The target is a bacterial muconolactone isomerase domain-containing protein, and the sequence used here may represent one domain of it. Its binding site combines a largely hydrophobic helical surface, edged by charged side chains, with neighboring strands.

Target sequence: MQRETHAQSANPPTPTTKILAIGTLNPGVDPAAARAILPIEVRETVKLYLDGKIDQWYSLQGRPGVAFILNVTDAAAAHAMLEKLPLGQAHLMSFELTPLAPLNPLR

The starting binder is a nanobody (VHH) with this sequence: QLQLVESGGGLVQAGGSMRLSCAASGSVGFIVDGWHRQAPGKQRELVAAILDDITRYDDSVKGRFTISRDNTKNTVYLQMNSLKVEDTAVYYCARQVFVGFASTIYWGQGTQVTVSS

Predicted complex (target, then binder):
């Protein structure tokens, strides 16, 4: 009788449920160029929020930038979505994405 | 000066309908309009928001409530159908005005909606 050869536990990887994205202005960016884009940037970001792509949206305190908690869970799709925003298209802002899994009890 | 005035609240039987209006006055920039409500003993919560044709609803009201805007009257509406006793609250219209990543939220005075069984 052959014993099951998978001795190690087959624990599935904890799924990504949110993505943290931190957007900051690129080094050497002309602040006037960034300011000129902000009205359209904010409008497009509000659309993503109302469409349910962004769960939480913050302005960074103490430095220029934004933080998102995204409902999009595929990192490549999330990055592409943010790069379509005006500051991303103008190469004025970069995003660092960190996939998140929940630690909340029983969640 | 931006002012928001709600109207249309009152007493309604469960299962009934009611339409709230929010008339805005003054100049506005980039804006997002919405409705919040506050039931006795609870925190104020967002019910619905609108930007152009894009809307978002709290899950508890989806399919029953509809937010809309008439730009010619500078007025935002909340159509509330299939009302439940749990919808009883003071309803506030709100307008968030953005300048860059900074914003200010302006609130109306509130209008009472009471749903009786």
């Amino acid at each position: 009788m052959q014993r099951e050869t998978h001795a190690q536990s087959a624990n599935p990887p904890t799924p990504t449920t949110k993505i943290l994205a931190i957007g900051t202005l690129n080094p050497g960016v002309d602040p006037a160029a960034a300011r000129a884009i902000l009205p359209i940037e904010v409008r497009e970001t509000v659309k993503l929020y109302l469409d349910g792509k962004i769960d939480q949206w913050y302005s960074l305190q103490g430095r220029p930038g934004v933080a998102f908690i995204l409902n999009v869970t595929d990192a490549a799709a999330a990055h592409a979505m943010l790069e379509k925003l005006p500051l991303g298209q103008a190469h004025l802002m970069s995003f660092e994405l960190t996939p998140l899994a929940p630690l909340n009890p029983l969640r | 000066q931006l002012q928001l005035v709600e109207s249309g609240g009152g007493l309604v039987q469960a299962g009934g309908s009611m339409r709230l209006s929010c008339a805005a006055s003054g100049s506005v920039g980039f804006i997002v309009d919405g409705w919040h409500r506050q039931a006795p003993g609870k925190q104020r919560e967002l019910v619905a928001a609108i930007l152009d044709d894009i809307t978002r609803y709290d899950d508890s009201v989806k399919g029953r409530f509809t937010i809309s805007r008439d730009n010619t009257k500078n007025t935002v509406y909340l159509q509330m159908n299939s009302l439940k006793v749990e919808d009883t609250a003071v309803y506030y219209c709100a307008r968030q005005v953005f300048v860059g990543f900074a914003s200010t939220i302006y609130w109306g005075q509130g209008t009472q909606v009471t749903v009786s069984s």

Residues are numbered sequentially along each chain, not by an antibody scheme. The target's helices contribute Leu38, Pro39, Glu41, Val42, Arg43, Val46, Lys47, Leu50, Asp51 and Leu87 to the site, and its strands add Trp57, Ser59, Val66 and Met93. All structures are predictions, and each outcome is computed from the modelled interface rather than measured.

## Design 1: positions 30 and 102

The pair p.Phe30Val + p.Ala102Tyr is predicted to be strongly beneficial relative to the start. In CDR1, Phe30 lies against target Val42, Arg43 and Val46, whereas the smaller Val30 trades Val46 for Pro39. CDR3 position 102 makes no consistent contact before or after. Valine may fit this end of the helix better, but the two effects cannot be separated. Both mutations are carried forward in the best design so far.

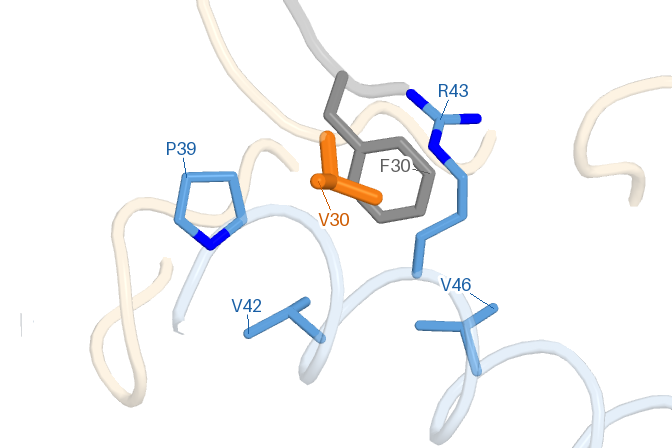
The p.Phe30Val mutation, with the old side chain in gray, the new one in orange, and target Pro39, Val42, Arg43 and Val46 in blue. The close-ups each come from a single predicted structure, whose polar contacts are dashed; some don't hold up in repeat predictions, and the text doesn't count them.

## Design 2: positions 100 and 101

Against the best design so far, p.Gly100Leu + p.Phe101Tyr is predicted to be neutral and is not kept. In CDR3, Gly100 only grazes target Leu38 and Val42, while Leu100 rests on Leu38. Tyr101 retains target Leu38, Val42, Trp57 and Val66 but loses Glu41 and Leu87. Elsewhere, binder Asp52 gains a salt bridge to target Lys47 and binder Val30 leaves target Pro39, so gains and losses may cancel.

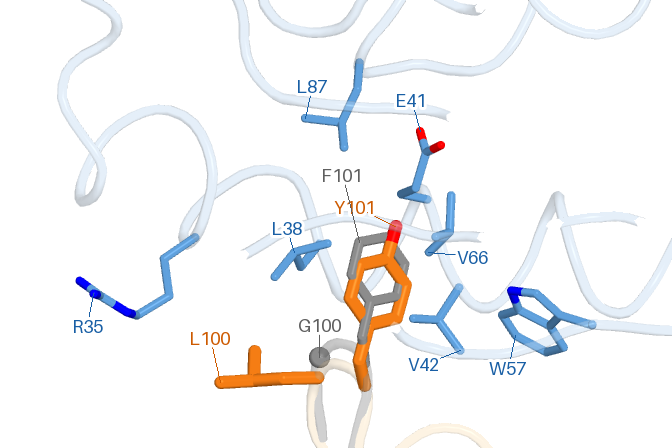
The p.Gly100Leu + p.Phe101Tyr pair beside target Leu38, Glu41, Val42, Trp57, Val66 and Leu87.

## Design 3: positions 30 and 98

Combining p.Val30Trp + p.Phe98Met is computed to be highly unfavorable, and both are dropped. Beforehand, Val30 covers target Pro39, Val42 and Arg43, and Phe98 in CDR3 covers Val42, Val46 and Trp57. The mutant cannot be placed reliably on the target, so contacts cannot explain the decline.

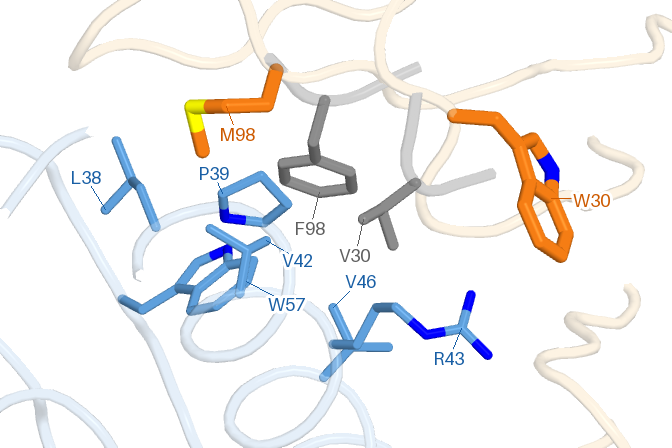
The p.Val30Trp + p.Phe98Met pair with target Pro39, Val42, Arg43, Val46 and Trp57.

## Design 4: position 54

The CDR2 mutation p.Ile54Tyr is computed to be favorable and joins the best design so far. Both side chains lie against target Lys47 and Leu50. Since the partners are unchanged, the gain may come from a broad ring covering the leucine and the hydrocarbon stem of the lysine more fully.

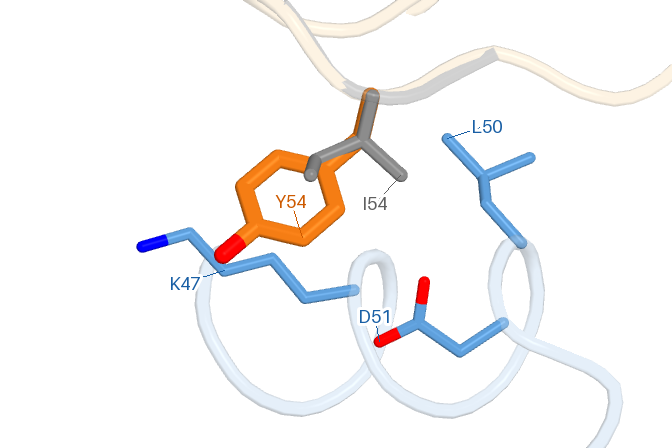
The p.Ile54Tyr mutation near target Lys47, Leu50 and Asp51.

## Design 5: position 54

Enlarging the ring with p.Tyr54Trp is predicted to be neutral, so tyrosine stays. Trp54 meets the same target residues, Lys47 and Leu50, which suggests that a single ring already covers the useful surface.

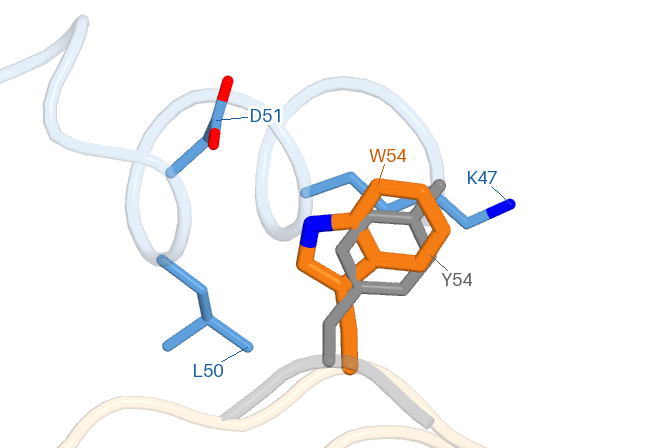
The p.Tyr54Trp mutation beside target Lys47, Leu50 and Asp51.

## Design 6: positions 54 and 98

Together, p.Tyr54Glu + p.Phe98Met are predicted to be deleterious and are discarded. Glu54 still touches target Lys47 and Leu50, Met98 still touches Val42, Val46 and Trp57, and binder Asp52 gains a salt bridge to Lys47. Flexible chains may cover these patches less snugly than rings do, although neither mutation is isolated here.

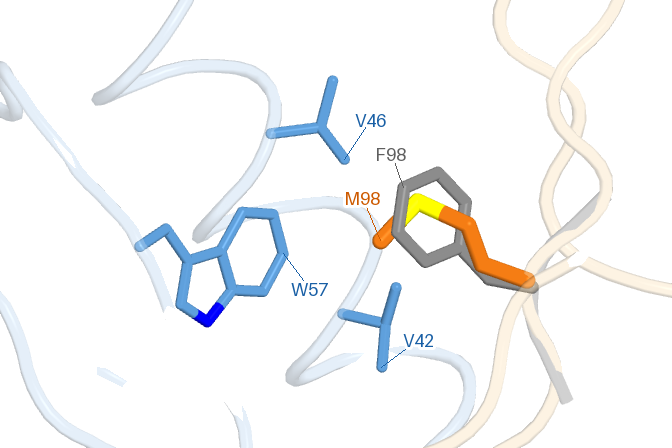
The p.Phe98Met mutation with target Val42, Val46 and Trp57.

## Design 7: position 100

Introducing p.Gly100Pro is computed to be strongly unfavorable, and glycine remains. Pro100 settles on target Leu38, which glycine only brushes, and binder Phe101 gains a backbone hydrogen bond to target Ser59, while binder Val30 loses target Pro39. These shifts hardly explain so large a penalty. Proline restricts the backbone and may exclude a CDR3 shape that glycine allows.

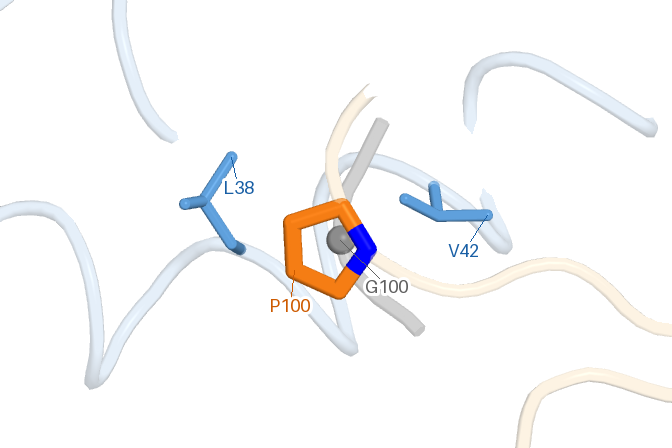
The p.Gly100Pro mutation near target Leu38 and Val42.

## Design 8: positions 32 and 101

The effect of p.Val32Ile + p.Phe101Tyr is predicted to be neutral, and neither is retained. CDR1 residue 32 shifts from target Val46 to Leu50. Tyr101 keeps target Leu38, Val42 and Val66 and exchanges Glu41 and Met93 for Trp57, while binder Leu51 trades target Arg43 for Lys47. Packing appears to be redistributed without net gain.

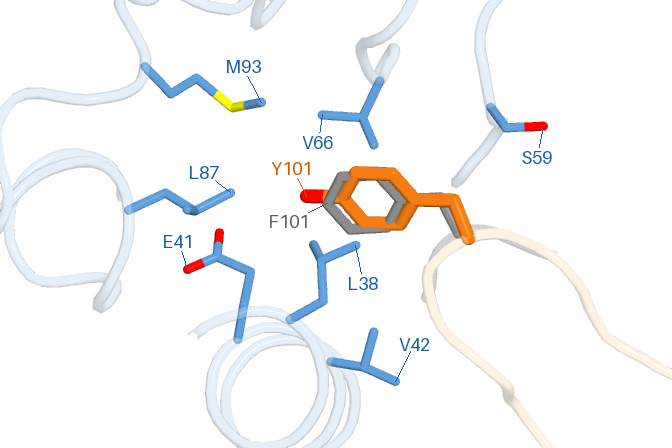
The p.Phe101Tyr mutation among target Leu38, Glu41, Val42, Val66 and Met93.

## Design 9: position 30

Lengthening the side chain with p.Val30Ile is computed to be unfavorable, so valine is kept. Ile30 holds target Val42 and Arg43 but loses Pro39. The extra carbon may seat less well against the helix in this version of the binder.

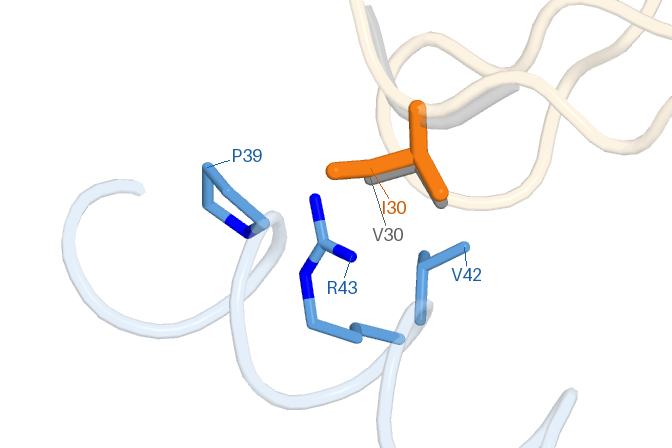
The p.Val30Ile mutation beside target Pro39, Val42 and Arg43.

## Design 10: position 54

Removing the hydroxyl through p.Tyr54Phe is predicted to be neutral, leaving Tyr54 in place. Contacts with target Lys47 and Leu50 persist. The similar results for tyrosine, tryptophan and phenylalanine point to the aromatic surface as the useful feature.

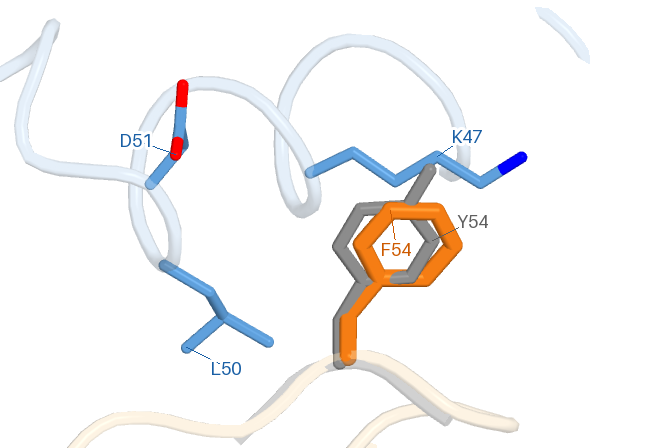
The p.Tyr54Phe mutation with target Lys47, Leu50 and Asp51.

## Design 11: positions 51 and 98

The combination p.Leu51Pro + p.Phe98Tyr is predicted to be severely deleterious and is set aside. Originally, Leu51 in CDR2 contacts target Arg43 and Val46, and Phe98 contacts Val42, Val46 and Trp57. The mutant has no dependable binding orientation. Proline might distort CDR2, or the hydroxyl might suit the nonpolar patch poorly, but the cause is unresolved.

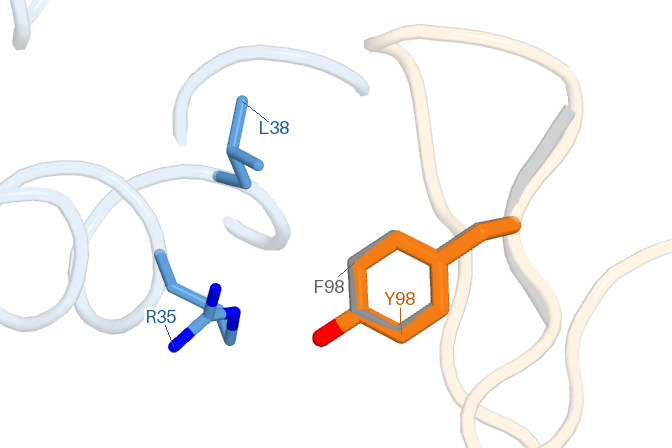
The p.Phe98Tyr mutation, with the old binder superposed on the new pose, near target Arg35 and Leu38.

## Design 12: positions 32 and 102

The pair p.Val32Leu + p.Tyr102Arg is computed to be favorable, and both enter the best design so far. Leu32 keeps valine's contact with target Val46 and also reaches Leu50. Arg102, like the tyrosine, has no stable target partner. Longer hydrophobic reach is a plausible explanation, though an indirect contribution from Arg102 cannot be excluded.

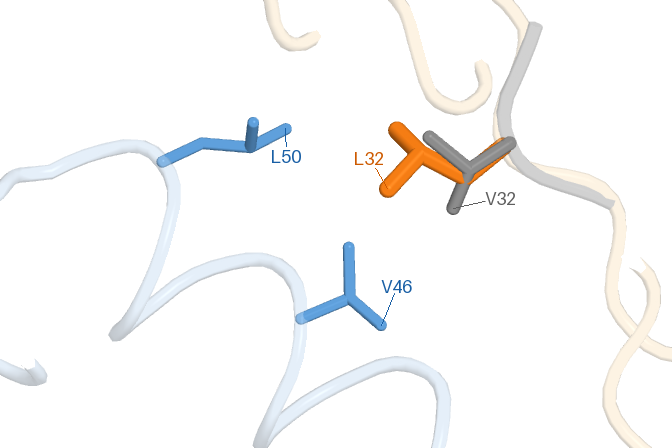
The p.Val32Leu mutation beside target Val46 and Leu50.

## Design 13: positions 98 and 100

In CDR3, p.Phe98Leu + p.Gly100Phe is computed to be highly unfavorable and is not adopted. Leu98 keeps target Val42 and Trp57 but loses Val46. Phe100 leans on target Arg35 and Leu38, yet binder Phe101 loses target Glu41 and Val42, and binder Val30 loses target Pro39. Moving bulk along the loop may unseat it from the helix.

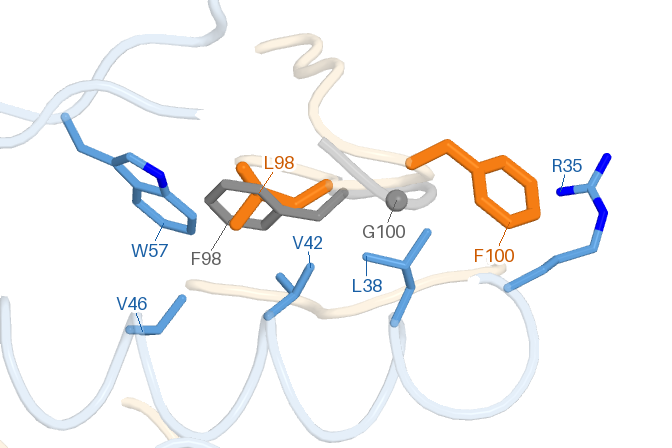
The p.Phe98Leu + p.Gly100Phe pair with target Arg35, Leu38, Val42, Val46 and Trp57.

## Design 14: position 98

On its own, p.Phe98Met is predicted to be strongly deleterious, and phenylalanine stays. Met98 preserves the contacts with target Val42, Val46 and Trp57, but binder Phe101 loses target Val42, Trp57 and Leu87. The rigid ring at 98 may both fill its own patch and help position the rest of CDR3.

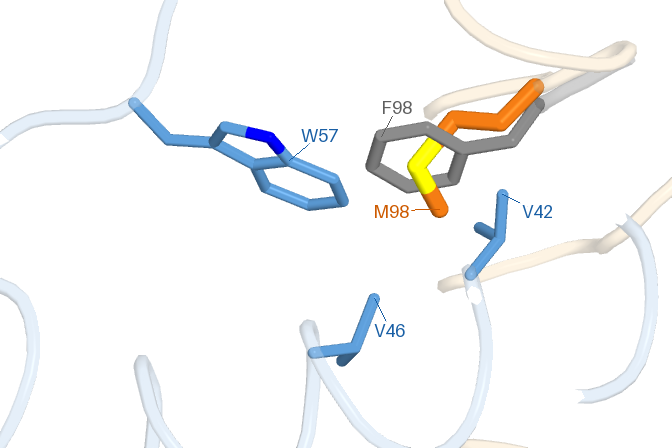
The p.Phe98Met mutation near target Val42, Val46 and Trp57.

## Design 15: position 98

The single mutation p.Phe98Leu is computed to be very unfavorable and is dropped. Leu98 reaches target Val42 and Trp57 but not Val46, and binder Val30 and Phe101 lose target Pro39 and Leu87, respectively. Hydrophobicity alone seems insufficient here, and this mutation could account for the result of design 13 without Phe100.

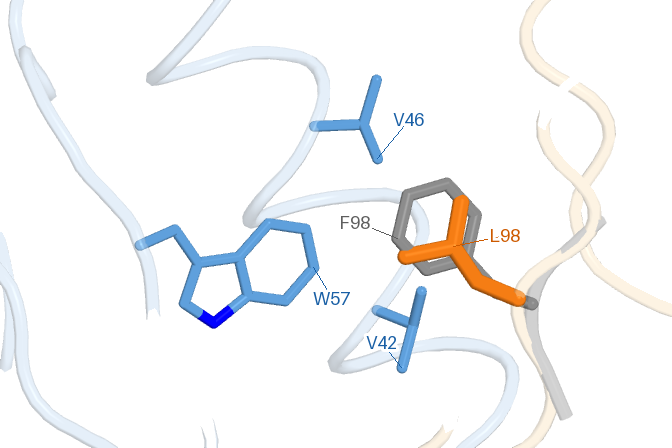
The p.Phe98Leu mutation beside target Val42, Val46 and Trp57.

## Design 16: position 30

With binder Leu32 and Arg102 now present, p.Val30Ile is predicted to be neutral and is not kept. This time isoleucine preserves valine's contacts with target Pro39, Val42 and Arg43. Retaining Pro39 may explain the difference from design 9, suggesting that a small mutation's effect depends on the surrounding sequence.

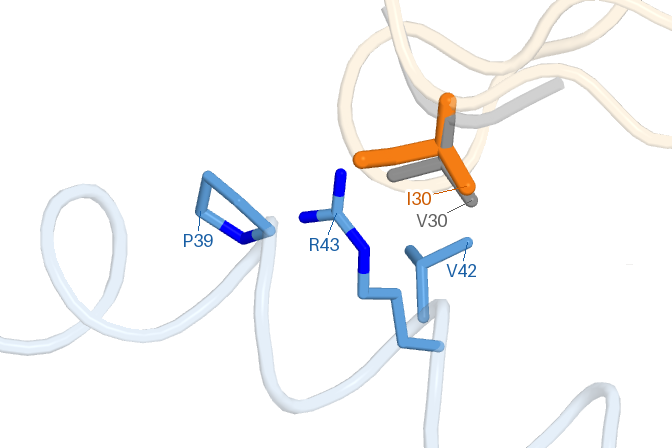
The p.Val30Ile mutation with target Pro39, Val42 and Arg43.

## Design 17: position 101

The mutation p.Phe101Leu is predicted to be neutral, so the best design so far is unchanged. Phe101 contacts target Leu38, Glu41, Val42, Trp57, Val66 and Leu87, and its backbone hydrogen-bonds to Ser59. Leu101 retains only Leu38 and Val66. The contacts do not explain why so much can be lost at no evident cost.

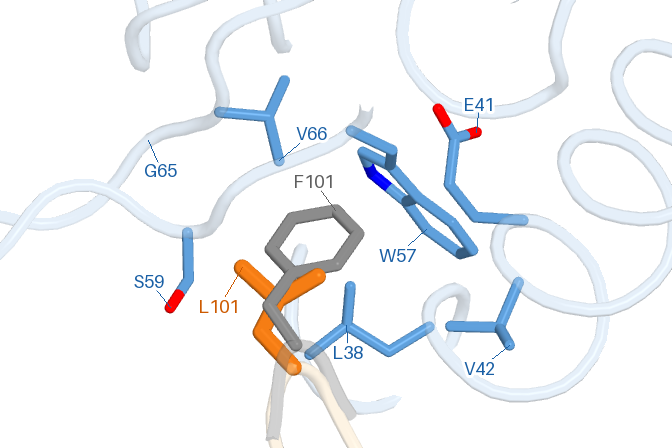
The p.Phe101Leu mutation among target Leu38, Glu41, Val42, Trp57, Ser59 and Val66.

## Design 18: position 56

In CDR2, p.Arg56Val is predicted to be beneficial and is carried forward. Both residues rest against target Leu50. A compact, nonpolar valine may provide this contact without the cost of restraining a long, charged side chain beside a hydrophobic surface.

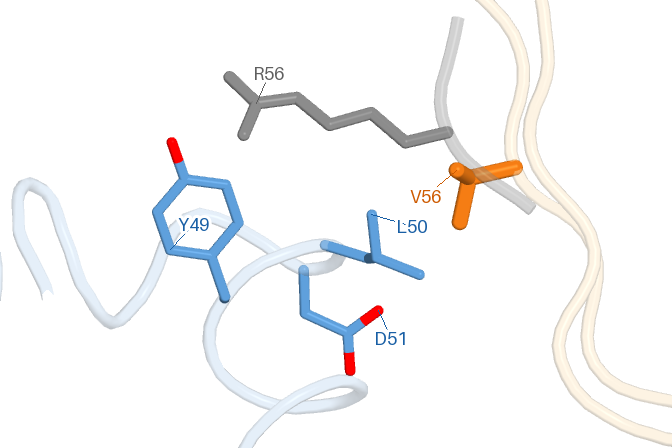
The p.Arg56Val mutation near target Tyr49, Leu50 and Asp51.

## Design 19: positions 30 and 100

Pairing p.Val30Gln + p.Gly100Phe is computed to be strongly unfavorable, and neither is retained. The polar Gln30 keeps target Val42 but loses Pro39 and Arg43. Phe100 reaches target Arg35, Leu38 and Pro64, and binder Phe101 trades target Glu41 for Pro64, Gly65 and Met93. Meanwhile, binder Ala49 and Leu51 lose target Leu50 and Lys47, respectively. The binder may tilt toward its CDR3 side at the expense of the helix, and either mutation could be responsible.

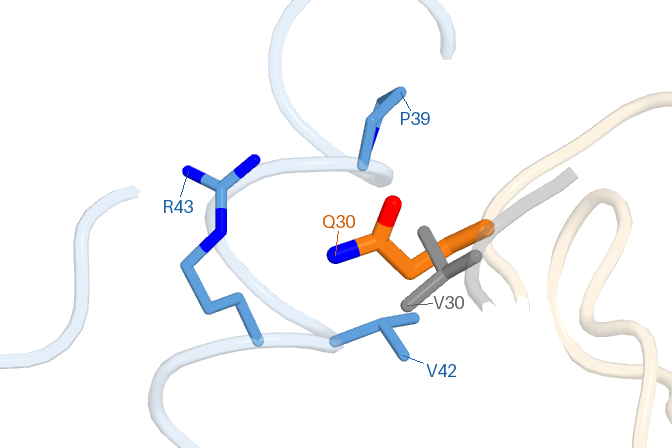
The p.Val30Gln mutation beside target Pro39, Val42 and Arg43.

## The best design overall

Design 18 ranks highest and is computed to be far more favorable than the start. It carries p.Phe30Val + p.Val32Leu + p.Ile54Tyr + p.Arg56Val + p.Ala102Arg.

Final sequence: QLQLVESGGGLVQAGGSMRLSCAASGSVGVILDGWHRQAPGKQRELVAAILDDYTVYDDSVKGRFTISRDNTKNTVYLQMNSLKVEDTAVYYCARQVFVGFRSTIYWGQGTQVTVSS

In its confidently predicted interface, Leu32 touches target Val46, Leu51 spans target Arg43, Val46 and Lys47, and Asp52 forms a salt bridge with target Arg43. Tyr54 lies on target Lys47 and hydrogen-bonds to target Asp51, while binder Ala49 and Val56 cover target Leu50.

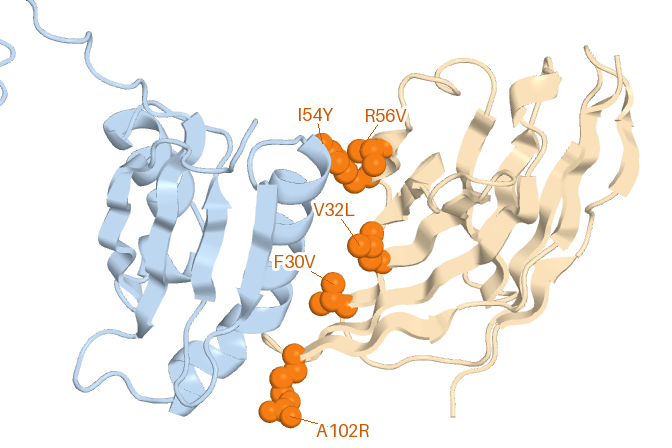
The final complex, with the target in pale blue, the binder in pale orange and side chains that differ from the start as orange spheres.

## What the target wants from a binder

The predictions favor close hydrophobic coverage of the target helix from Leu38 to Leu50. The clearest preference is for binder Phe98 against target Val42, Val46 and Trp57. They also favor an aromatic ring at binder position 54 over target Lys47, and valine rather than arginine at 56 beside target Leu50. Binder Val30 and Leu32 suit the helix, although each arrives with a mutation at 102. Binder position 101 is more permissive, accepting leucine and, in paired mutations, tyrosine. The salt bridge from binder Asp52 is present at both start and finish, but its value is untested.

The predictions argue against methionine or leucine at binder position 98 and proline at 100. Tryptophan or glutamine at 30, proline at 51, glutamate at 54, tyrosine at 98 and phenylalanine at 100 also merit caution, though they appear only in unfavorable pairs and their individual effects remain unknown.